The binder in this study covers a patch of an Alphaproteobacteria toxin made of several beta strands, the helices beside them and a few connecting loops. It is an 80-residue minibinder with four helices and a short strand. Structures and changes in binding are all computed here, and none has been measured.

The target: MTKFNVIVSPRAKRDLKDIYAYTLQSWGEKKADSYLSNIKTSFLQLLDNPKIGRERLDVQSNLRSLHVEKHVIFYKINDSVIYVLGVLHCRMDVMNYFPSSRE

The starting binder: RERLRRILRRRGYSEAQIRRALEFAEENGIDPDKVVVINLEDFSTPLAQAHLRAAAAGEEPSEEARRDFNRVMDEKFRNQ

Backbone model:
């Protein structure tokens, strides 16, 4: 029984909106739609194989990354839930995106 | 909080599992009332399945399959 669910965080949703805006301005609607479609398709790949991404314990415990196009999806797995925390351009500093502050 | 709880309950999660999932979301700064939830049940049509198979094989989906996938995903992201 496959019970996995992908949860896209509000932060990751904002990342996707920013990516769409940039790609739309840079390449036009058709290419921006295709680019976002490829990123969102990788969420389904996670449902099929949650551990496909590389472990990134250098950044945070339990963190994994999956490259798609020129972006990297950062996510965590807990129980049967996959938490997509962010979608970063591959040239962005991941340590700035994931500050070490905690509550 | 109730929306994610209701979705996971419908997917067969126990109350203990749901509580853990909500706690984990909070620990990671995720507002459970503002998330988009994606699961394979959302992609049960033949076109959606063809898209999934192409992705698993590292292949491009047909234009028709991609349009269907985009339609379904747009509905999920429209303030689910």
């Amino acid at each position: 029984m496959t019970k996995f669910n992908v949860i896209v965080s509000p932060r990751a949703k904002r990342d996707l909106k920013d990516i769409y805006a940039y790609t739309l301005q840079s390449w036009g609607e058709k290419k921006a739609d295709s680019y976002l479609s490829n990123i969102k398709t990788s969420f389904l790949q996670l449902l099929d194989n949650p551990k496909i991404g590389r472990e990134r314990l250098d950044v945070q415990s339990n963190l994994r990354s999956l490259h798609v196009e020129k972006h990297v999806i950062f996510y965590k797995i807990n129980d049967s839930v996959i938490y997509v925390l962010g979608v970063l351009h591959c040239r962005m500093d991941v340590m700035n995106y994931f500050p070490s502050s905690r509550e | 909080r109730e929306r994610l709880r209701r979705i996971l309950r419908r997917r067969g999660y126990s109350e203990a599992q749901i509580r853990r999932a909500l706690e984990f979301a909070e620990e990671n700064g995720i507002d459970p009332d503002k998330v988009v939830v994606i699961n394979l049940e959302d992609f049960s049509t033949p076109l959606a399945q063809a898209h999934l198979r192409a992705a698993a094989a590292g292949e491009e989906p047909s234009e028709e399959a991609r349009r269907d996938f985009n339609r379904v995903m747009d509905e999920k992201f429209r303030n689910q």

Each round makes one or more replacements in the binder and compares the result with the running best, which at first is the starting design.

Problem: Leu52, in the binder's third helix, rests against target Leu44. What happens with asparagine in place of Leu52?

Solution: Predicted affinity is about the same, and the starting design stays. Asparagine still meets target Leu44, so this contact does not seem to demand a hydrophobic side chain.

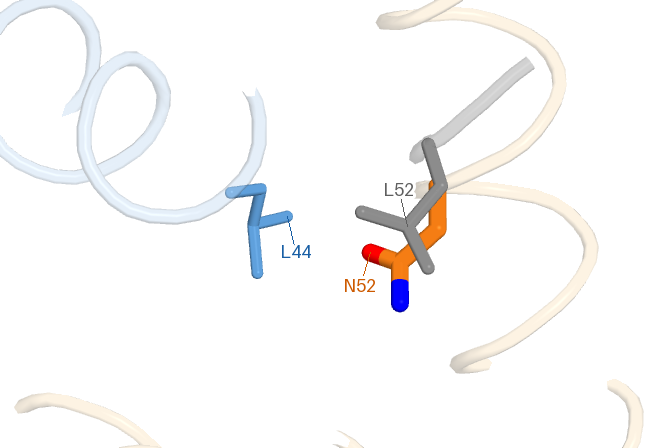
Asparagine in place of Leu52 beside target Leu44, with the old side chain gray, the new one orange and the target blue. Dashes in these pictures mark polar contacts in a single prediction; the text follows the consensus of the predictions, so the two can differ.

Problem: Leu40, in the loop after the binder's strand, leans on target Leu47. How does tyrosine in place of Leu40 fare?

Solution: The design is more likely to bind, by the model, and becomes the running best. Tyrosine lies across target Leu44, Leu47 and Asp48, hydrogen bonding to Asp48 and the backbone of Leu44. It probably suits this spot because its ring covers the leucines while its hydroxyl finds polar partners.

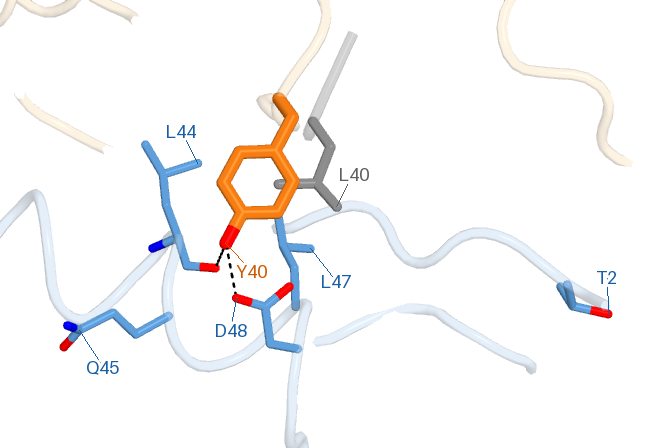
Tyrosine in place of Leu40, with target Leu44, Leu47 and Asp48.

Problem: In the binder's second helix, Gln17 grazes target Asp79, Arg20 forms a salt bridge with it, and Asn28 hydrogen bonds to target Lys76. Arg66, in the fourth helix, lies against target Ser34 and Ser37. What comes of methionine in place of Gln17, lysine in place of Arg20, arginine in place of Asn28 and glutamate in place of Arg66?

Solution: Predicted affinity decreases. Lysine keeps the salt bridge, while methionine and glutamate only brush the target. Arg28 trades a hydrogen bond for a positive charge near target Lys76. That repulsion is a plausible cause, though four simultaneous replacements leave it unproven.

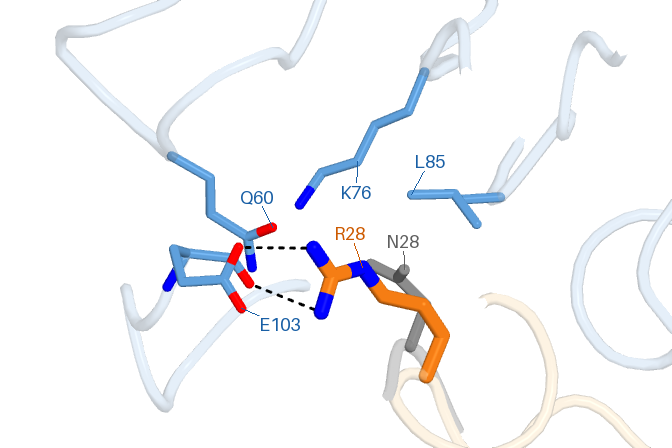
Arginine in place of Asn28, with target Gln60, Lys76 and Leu85.

Problem: Met73, in the binder's fourth helix, touches target Lys40. What does phenylalanine in place of Met73 do?

Solution: Predicted affinity increases, and phenylalanine is carried forward. The ring keeps the contact with target Lys40 and also reaches Leu16 and Phe43. A broad, rigid side chain probably fills this hydrophobic site better than flexible methionine.

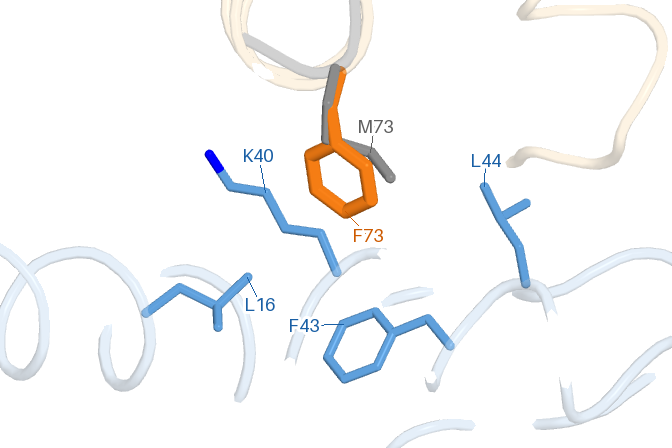
Phenylalanine in place of Met73, with target Leu16, Lys40 and Phe43.

Problem: Three binder loop residues come up next: Tyr13 hydrogen bonds to target Asn5 and Ser80 and rests on Val81, Asp31 skims target Pro10, and Asn39 hydrogen bonds to Asn5. Binder Arg66 still sits by target Ser34 and Ser37. What follows from glutamine in place of Tyr13, isoleucine in place of Asp31, glutamine in place of Asn39 and tyrosine in place of Arg66?

Solution: By the model, this design is far less likely to bind. Ile31 stays peripheral, Gln39 keeps a hydrogen bond to target Asn5, and Tyr66 gains bonds to the backbone of target Asp33 and Ser34. Gln13, however, hardly reaches the target. Losing that tyrosine's packing and hydrogen bonds is the leading suspect, although it is not tested alone.

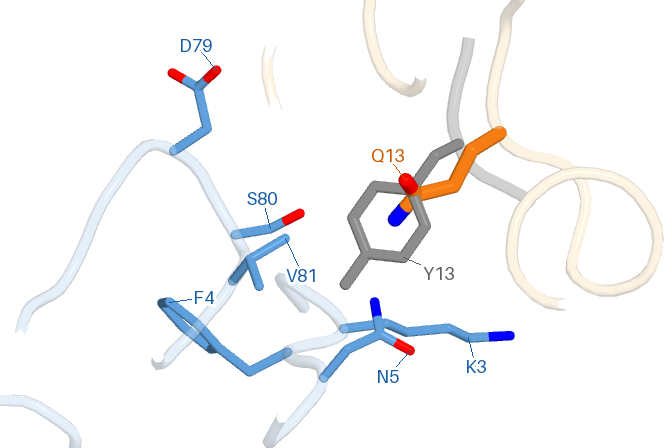
Glutamine in place of Tyr13, with target Asn5, Ser80 and Val81.

Problem: Binder loop residue Glu41 forms a salt bridge with target Lys3. What is the effect of serine in place of Glu41?

Solution: Predicted affinity hardly moves, so the running best stands. Serine makes no lasting contact, which suggests the bridge adds little, as is common for charge pairs exposed to water.

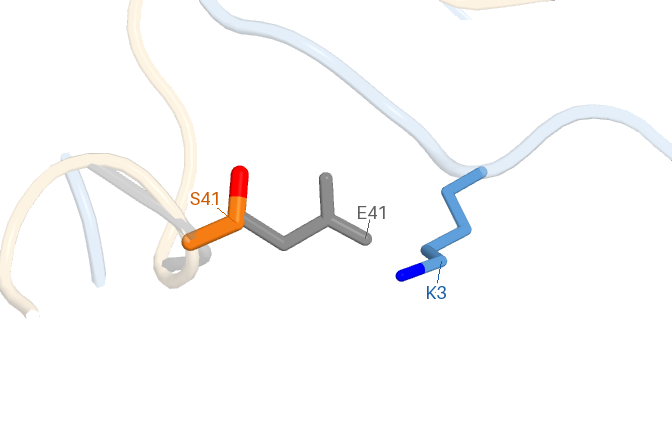
Serine in place of Glu41, with target Lys3.

Problem: Binder Asn39 nestles against target Asn5 and hydrogen bonds to it. How does the similarly shaped aspartate do in place of Asn39?

Solution: The model finds binding less likely. Aspartate loses the hydrogen bond and only grazes target Phe4, Asn5, Leu44 and Leu47. It lacks asparagine's hydrogen bond donor, and its charge may be unwelcome among these largely hydrophobic neighbors.

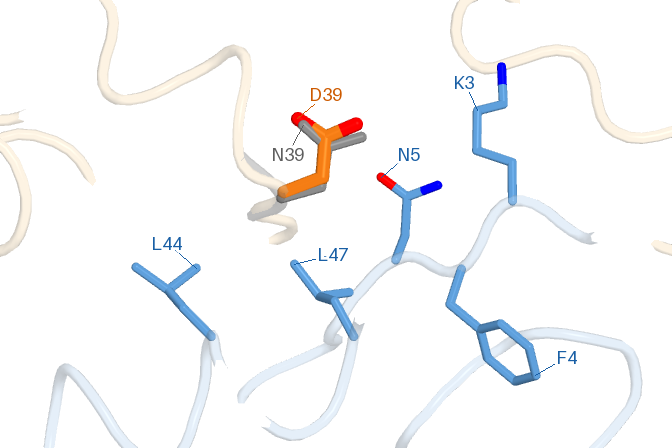
Aspartate in place of Asn39, with target Phe4, Asn5, Leu44 and Leu47.

Problem: Binder Arg20, Glu41 and Glu63 (in the fourth helix) form salt bridges with target Asp79, Lys3 and Lys30 respectively, and binder Tyr40 spans target Leu44, Leu47 and Asp48. What about glycine in place of Arg20, isoleucine in place of Tyr40, tyrosine in place of Glu41 and asparagine in place of Glu63?

Solution: Predicted affinity decreases sharply. The salt bridges vanish, Tyr41 settles on target Met1, and Ile40 just brushes target Leu47. Giving up Tyr40 probably matters, given the second round, and glycine may also destabilize the binder's helix.

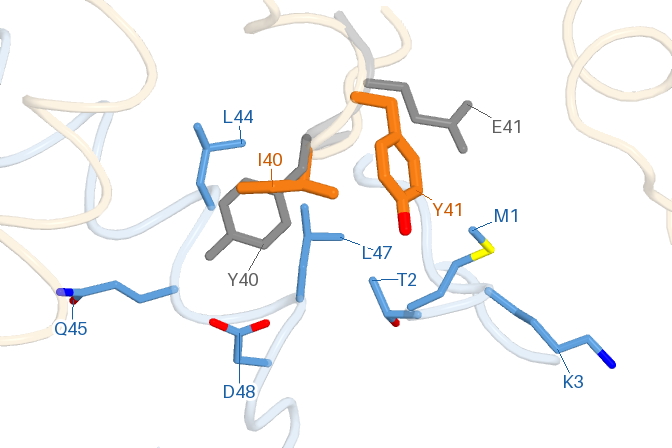
Isoleucine in place of Tyr40 and tyrosine in place of Glu41, with target Met1, Lys3, Leu44, Leu47 and Asp48.

Problem: Binder Arg20 pairs with target Asp79, and binder Phe73 meets target Leu16, Lys40 and Phe43. Ala21 and Ala56, in the binder's second and third helices, lightly touch target Tyr83 and Gln45 respectively. What results from asparagine in place of Arg20, isoleucine in place of Ala21, tyrosine in place of Ala56 and leucine in place of Phe73?

Solution: The result is much less likely to bind, by the model. Asn20 keeps a hydrogen bond to target Asp79, Ile21 gains packing against target Val81 and Tyr83, and Tyr56 makes only glancing contacts. Leu73 retains just target Lys40. The missing ring and salt bridge may both contribute.

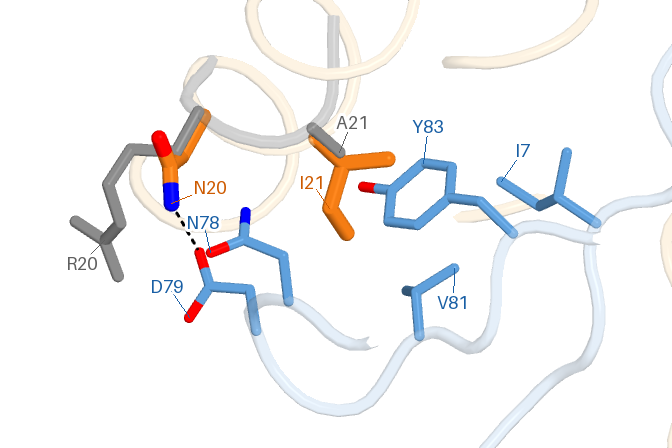
Isoleucine in place of Ala21 and asparagine in place of Arg20, with target Asp79, Val81 and Tyr83.

Problem: Ile38, on the binder's strand, pairs backbone to backbone with target Val6, and touches both Val6 and Leu44. What changes with methionine in place of Ile38?

Solution: Predicted affinity is essentially level, and isoleucine stays. Methionine loses the packing against target Val6 but keeps Leu44 and the backbone pairing, which may be what counts most here.

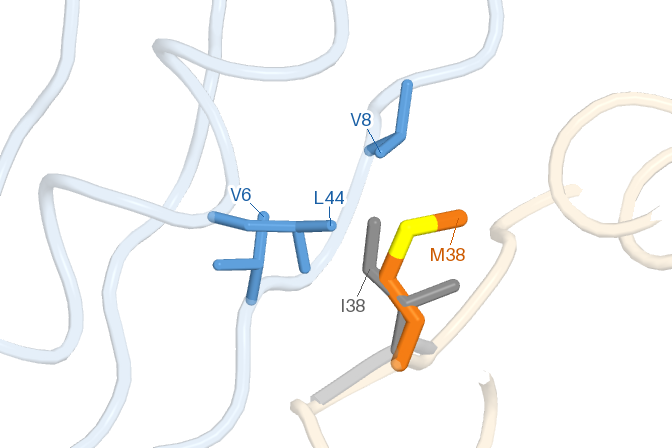
Methionine in place of Ile38, with target Val6, Val8 and Leu44.

Problem: Arg11, in the binder's first helix, lies along target Asn5 and hydrogen bonds to it. What does the model make of phenylalanine in place of Arg11?

Solution: There is a large decrease in predicted affinity. The ring touches target Asn5 but cannot hydrogen bond to it, and nearby binder Tyr13 loses part of its own hold on that residue. Asn5 appears to need polar partners.

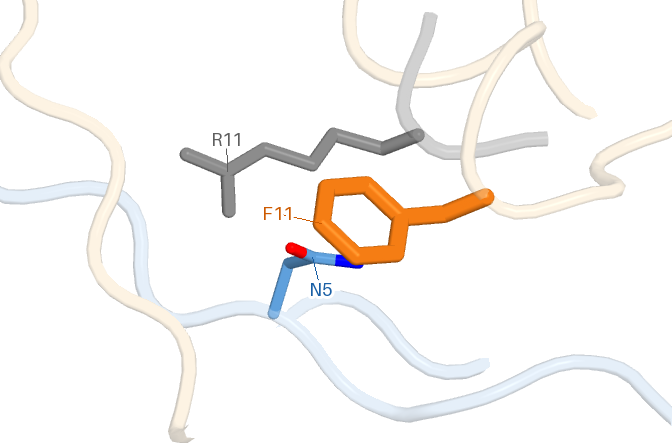
Phenylalanine in place of Arg11, with target Asn5.

Problem: Binder loop residue Lys34 rests on target Pro10, and strand residue Val36 pairs with the backbone of target Val8. Binder Tyr40 and Phe73 cover the target's Leu47 and Phe43 sites. What happens with glutamate in place of Lys34, isoleucine in place of Val36, threonine in place of Tyr40 and methionine in place of Phe73?

Solution: Binding becomes less likely, by the model. Glu34 and Ile36 preserve the old contacts, and Ile36 adds target Lys13. But Thr40 scarcely reaches target Leu47, and Met73 meets only target Lys40. Removing both rings that helped earlier is the simplest explanation.

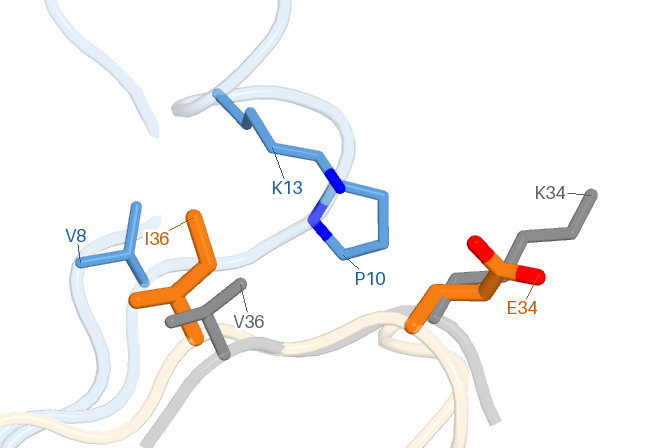
Isoleucine in place of Val36 and glutamate in place of Lys34, with target Val8, Pro10 and Lys13.

Problem: Binder Lys34, Val36 and Glu41 still engage target Pro10, Val8 and Lys3 respectively. Phe77, in the binder's fourth helix, touches target Val8, Lys13 and Leu16. What comes of arginine in place of Lys34, threonine in place of Val36, serine in place of Glu41 and leucine in place of Phe77?

Solution: Predicted affinity increases, and all four replacements enter the running best. Thr36 keeps the strand pairing and hydrogen bonds to target Lys13, as does the backbone of Arg34. Leu77 holds target Val8 and Lys13, though both it and binder Phe73 lose Leu16. Ser41 again has no lasting partner, and made little difference alone. The new bonds to Lys13 may explain the gain, but no single replacement can be credited.

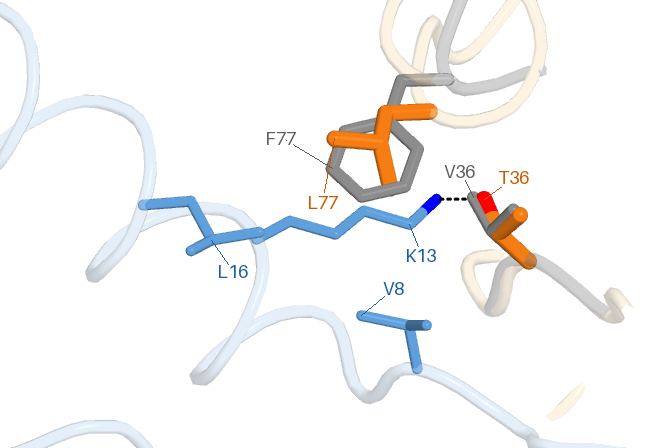
Leucine in place of Phe77 and threonine in place of Val36, with target Val8, Lys13 and Leu16.

Problem: Phe69, in the binder's fourth helix, spreads over target Ser37, Lys40, Thr41 and Leu44. How does threonine in place of Phe69 fare?

Solution: By the model, the design is far less likely to bind. Threonine touches only target Leu44, and is probably too small to cover this face of the target helix.

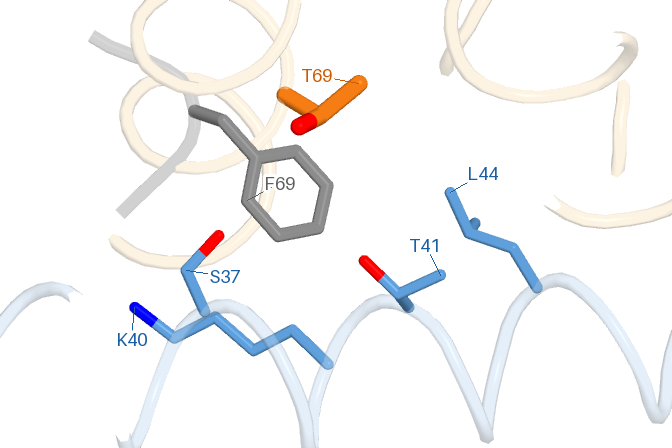
Threonine in place of Phe69, with target Ser37, Lys40, Thr41 and Leu44.

Problem: Binder Asn39 still hydrogen bonds to target Asn5. What does phenylalanine in place of Asn39 bring?

Solution: Predicted affinity decreases. The ring rests against target Asn5 without a hydrogen bond, and binder Arg11 and Tyr13 lose bonds to that residue too. Together with the aspartate result, this suggests that a neutral amide suits the position.

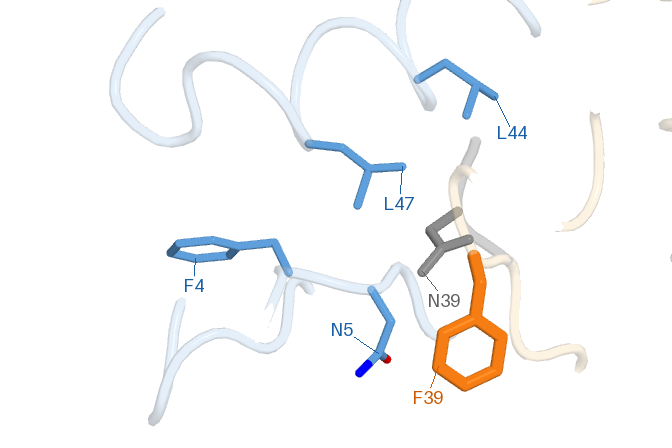
Phenylalanine in place of Asn39, with target Phe4, Asn5, Leu44 and Leu47.

Problem: Binder Ala21 and Ala56 skim target Tyr83 and Gln45, binder Arg34 meets target Pro10 and Lys13, and binder Phe73 sits against target Lys40 and Phe43. What follows from isoleucine in place of Ala21, proline in place of Arg34, serine in place of Ala56 and asparagine in place of Phe73?

Solution: Predicted affinity decreases steeply. Pro34 keeps the old contacts, Ser56 has no stable partner, and Asn73 loses target Phe43. The lost ring is a likely contributor. Ile21 again reaches target Val81 and Tyr83, but it appears only alongside the loss of Phe73, so its own effect is unknown.

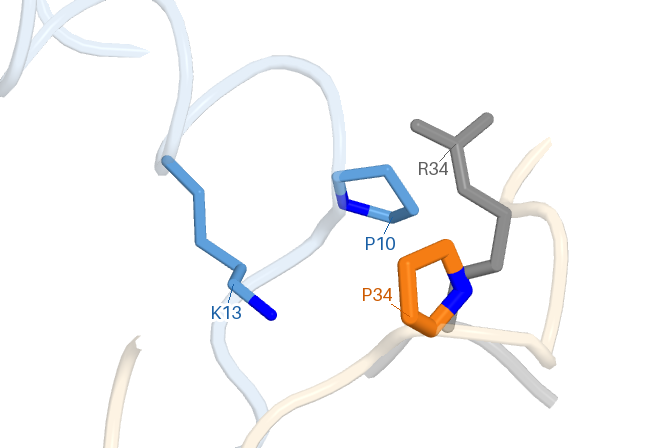
Proline in place of Arg34, with target Pro10 and Lys13.

Problem: Binder Phe69 still covers the target helix from Ser37 to Leu44. What happens with leucine in place of Phe69?

Solution: The model rates this design less likely to bind, though the drop is milder than with threonine. Leucine touches only target Ser37. Hydrophobicity alone seems insufficient here without the breadth of a ring.

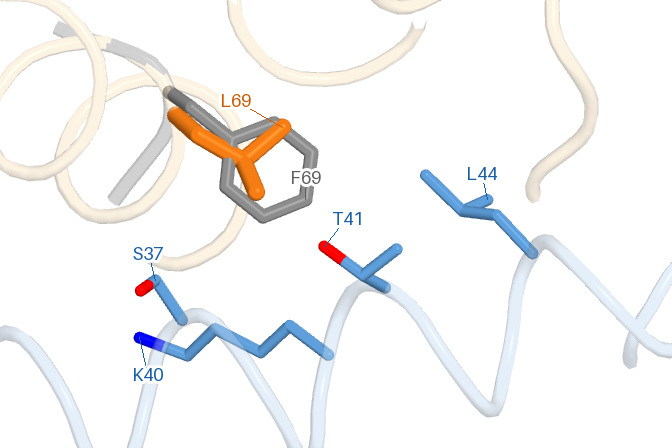
Leucine in place of Phe69, with target Ser37, Lys40, Thr41 and Leu44.

The overall best is the design from round thirteen, which differs from the start by Arg34, Thr36, Tyr40, Ser41, Phe73 and Leu77. The model is confident in its interface and finds it far more likely to bind than the starting design.

Its sequence: RERLRRILRRRGYSEAQIRRALEFAEENGIDPDRVTVINYSDFSTPLAQAHLRAAAAGEEPSEEARRDFNRVFDEKLRNQ

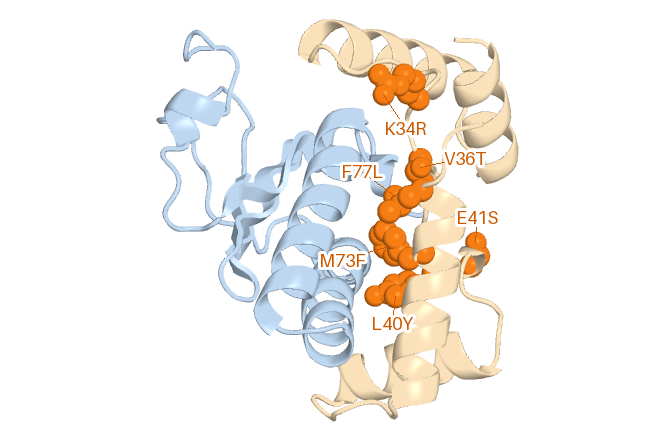
The final complex, with the target pale blue, the binder pale orange and the side chains that differ from the start as orange spheres.

The predictions favor three aromatic side chains against the target's helical surface. Binder Tyr40 covers target Leu44 and Leu47 and bonds to Asp48, binder Phe69 spans target Ser37 to Leu44, and binder Phe73 reaches target Phe43. Around target Asn5, they favor hydrogen bonding partners: binder Arg11, Asn39 and, on less direct evidence, Tyr13. Between these regions, the binder's strand pairs with target Val6 and Val8, and a hydroxyl at binder position 36 may help by engaging target Lys13.

Binder positions 38, 41 and 52 tolerate the alternatives tried. The predictions argue against smaller side chains at the three aromatic positions, against phenylalanine at binder positions 11 and 39, against aspartate at 39 and, more tentatively, against a positive charge facing target Lys76.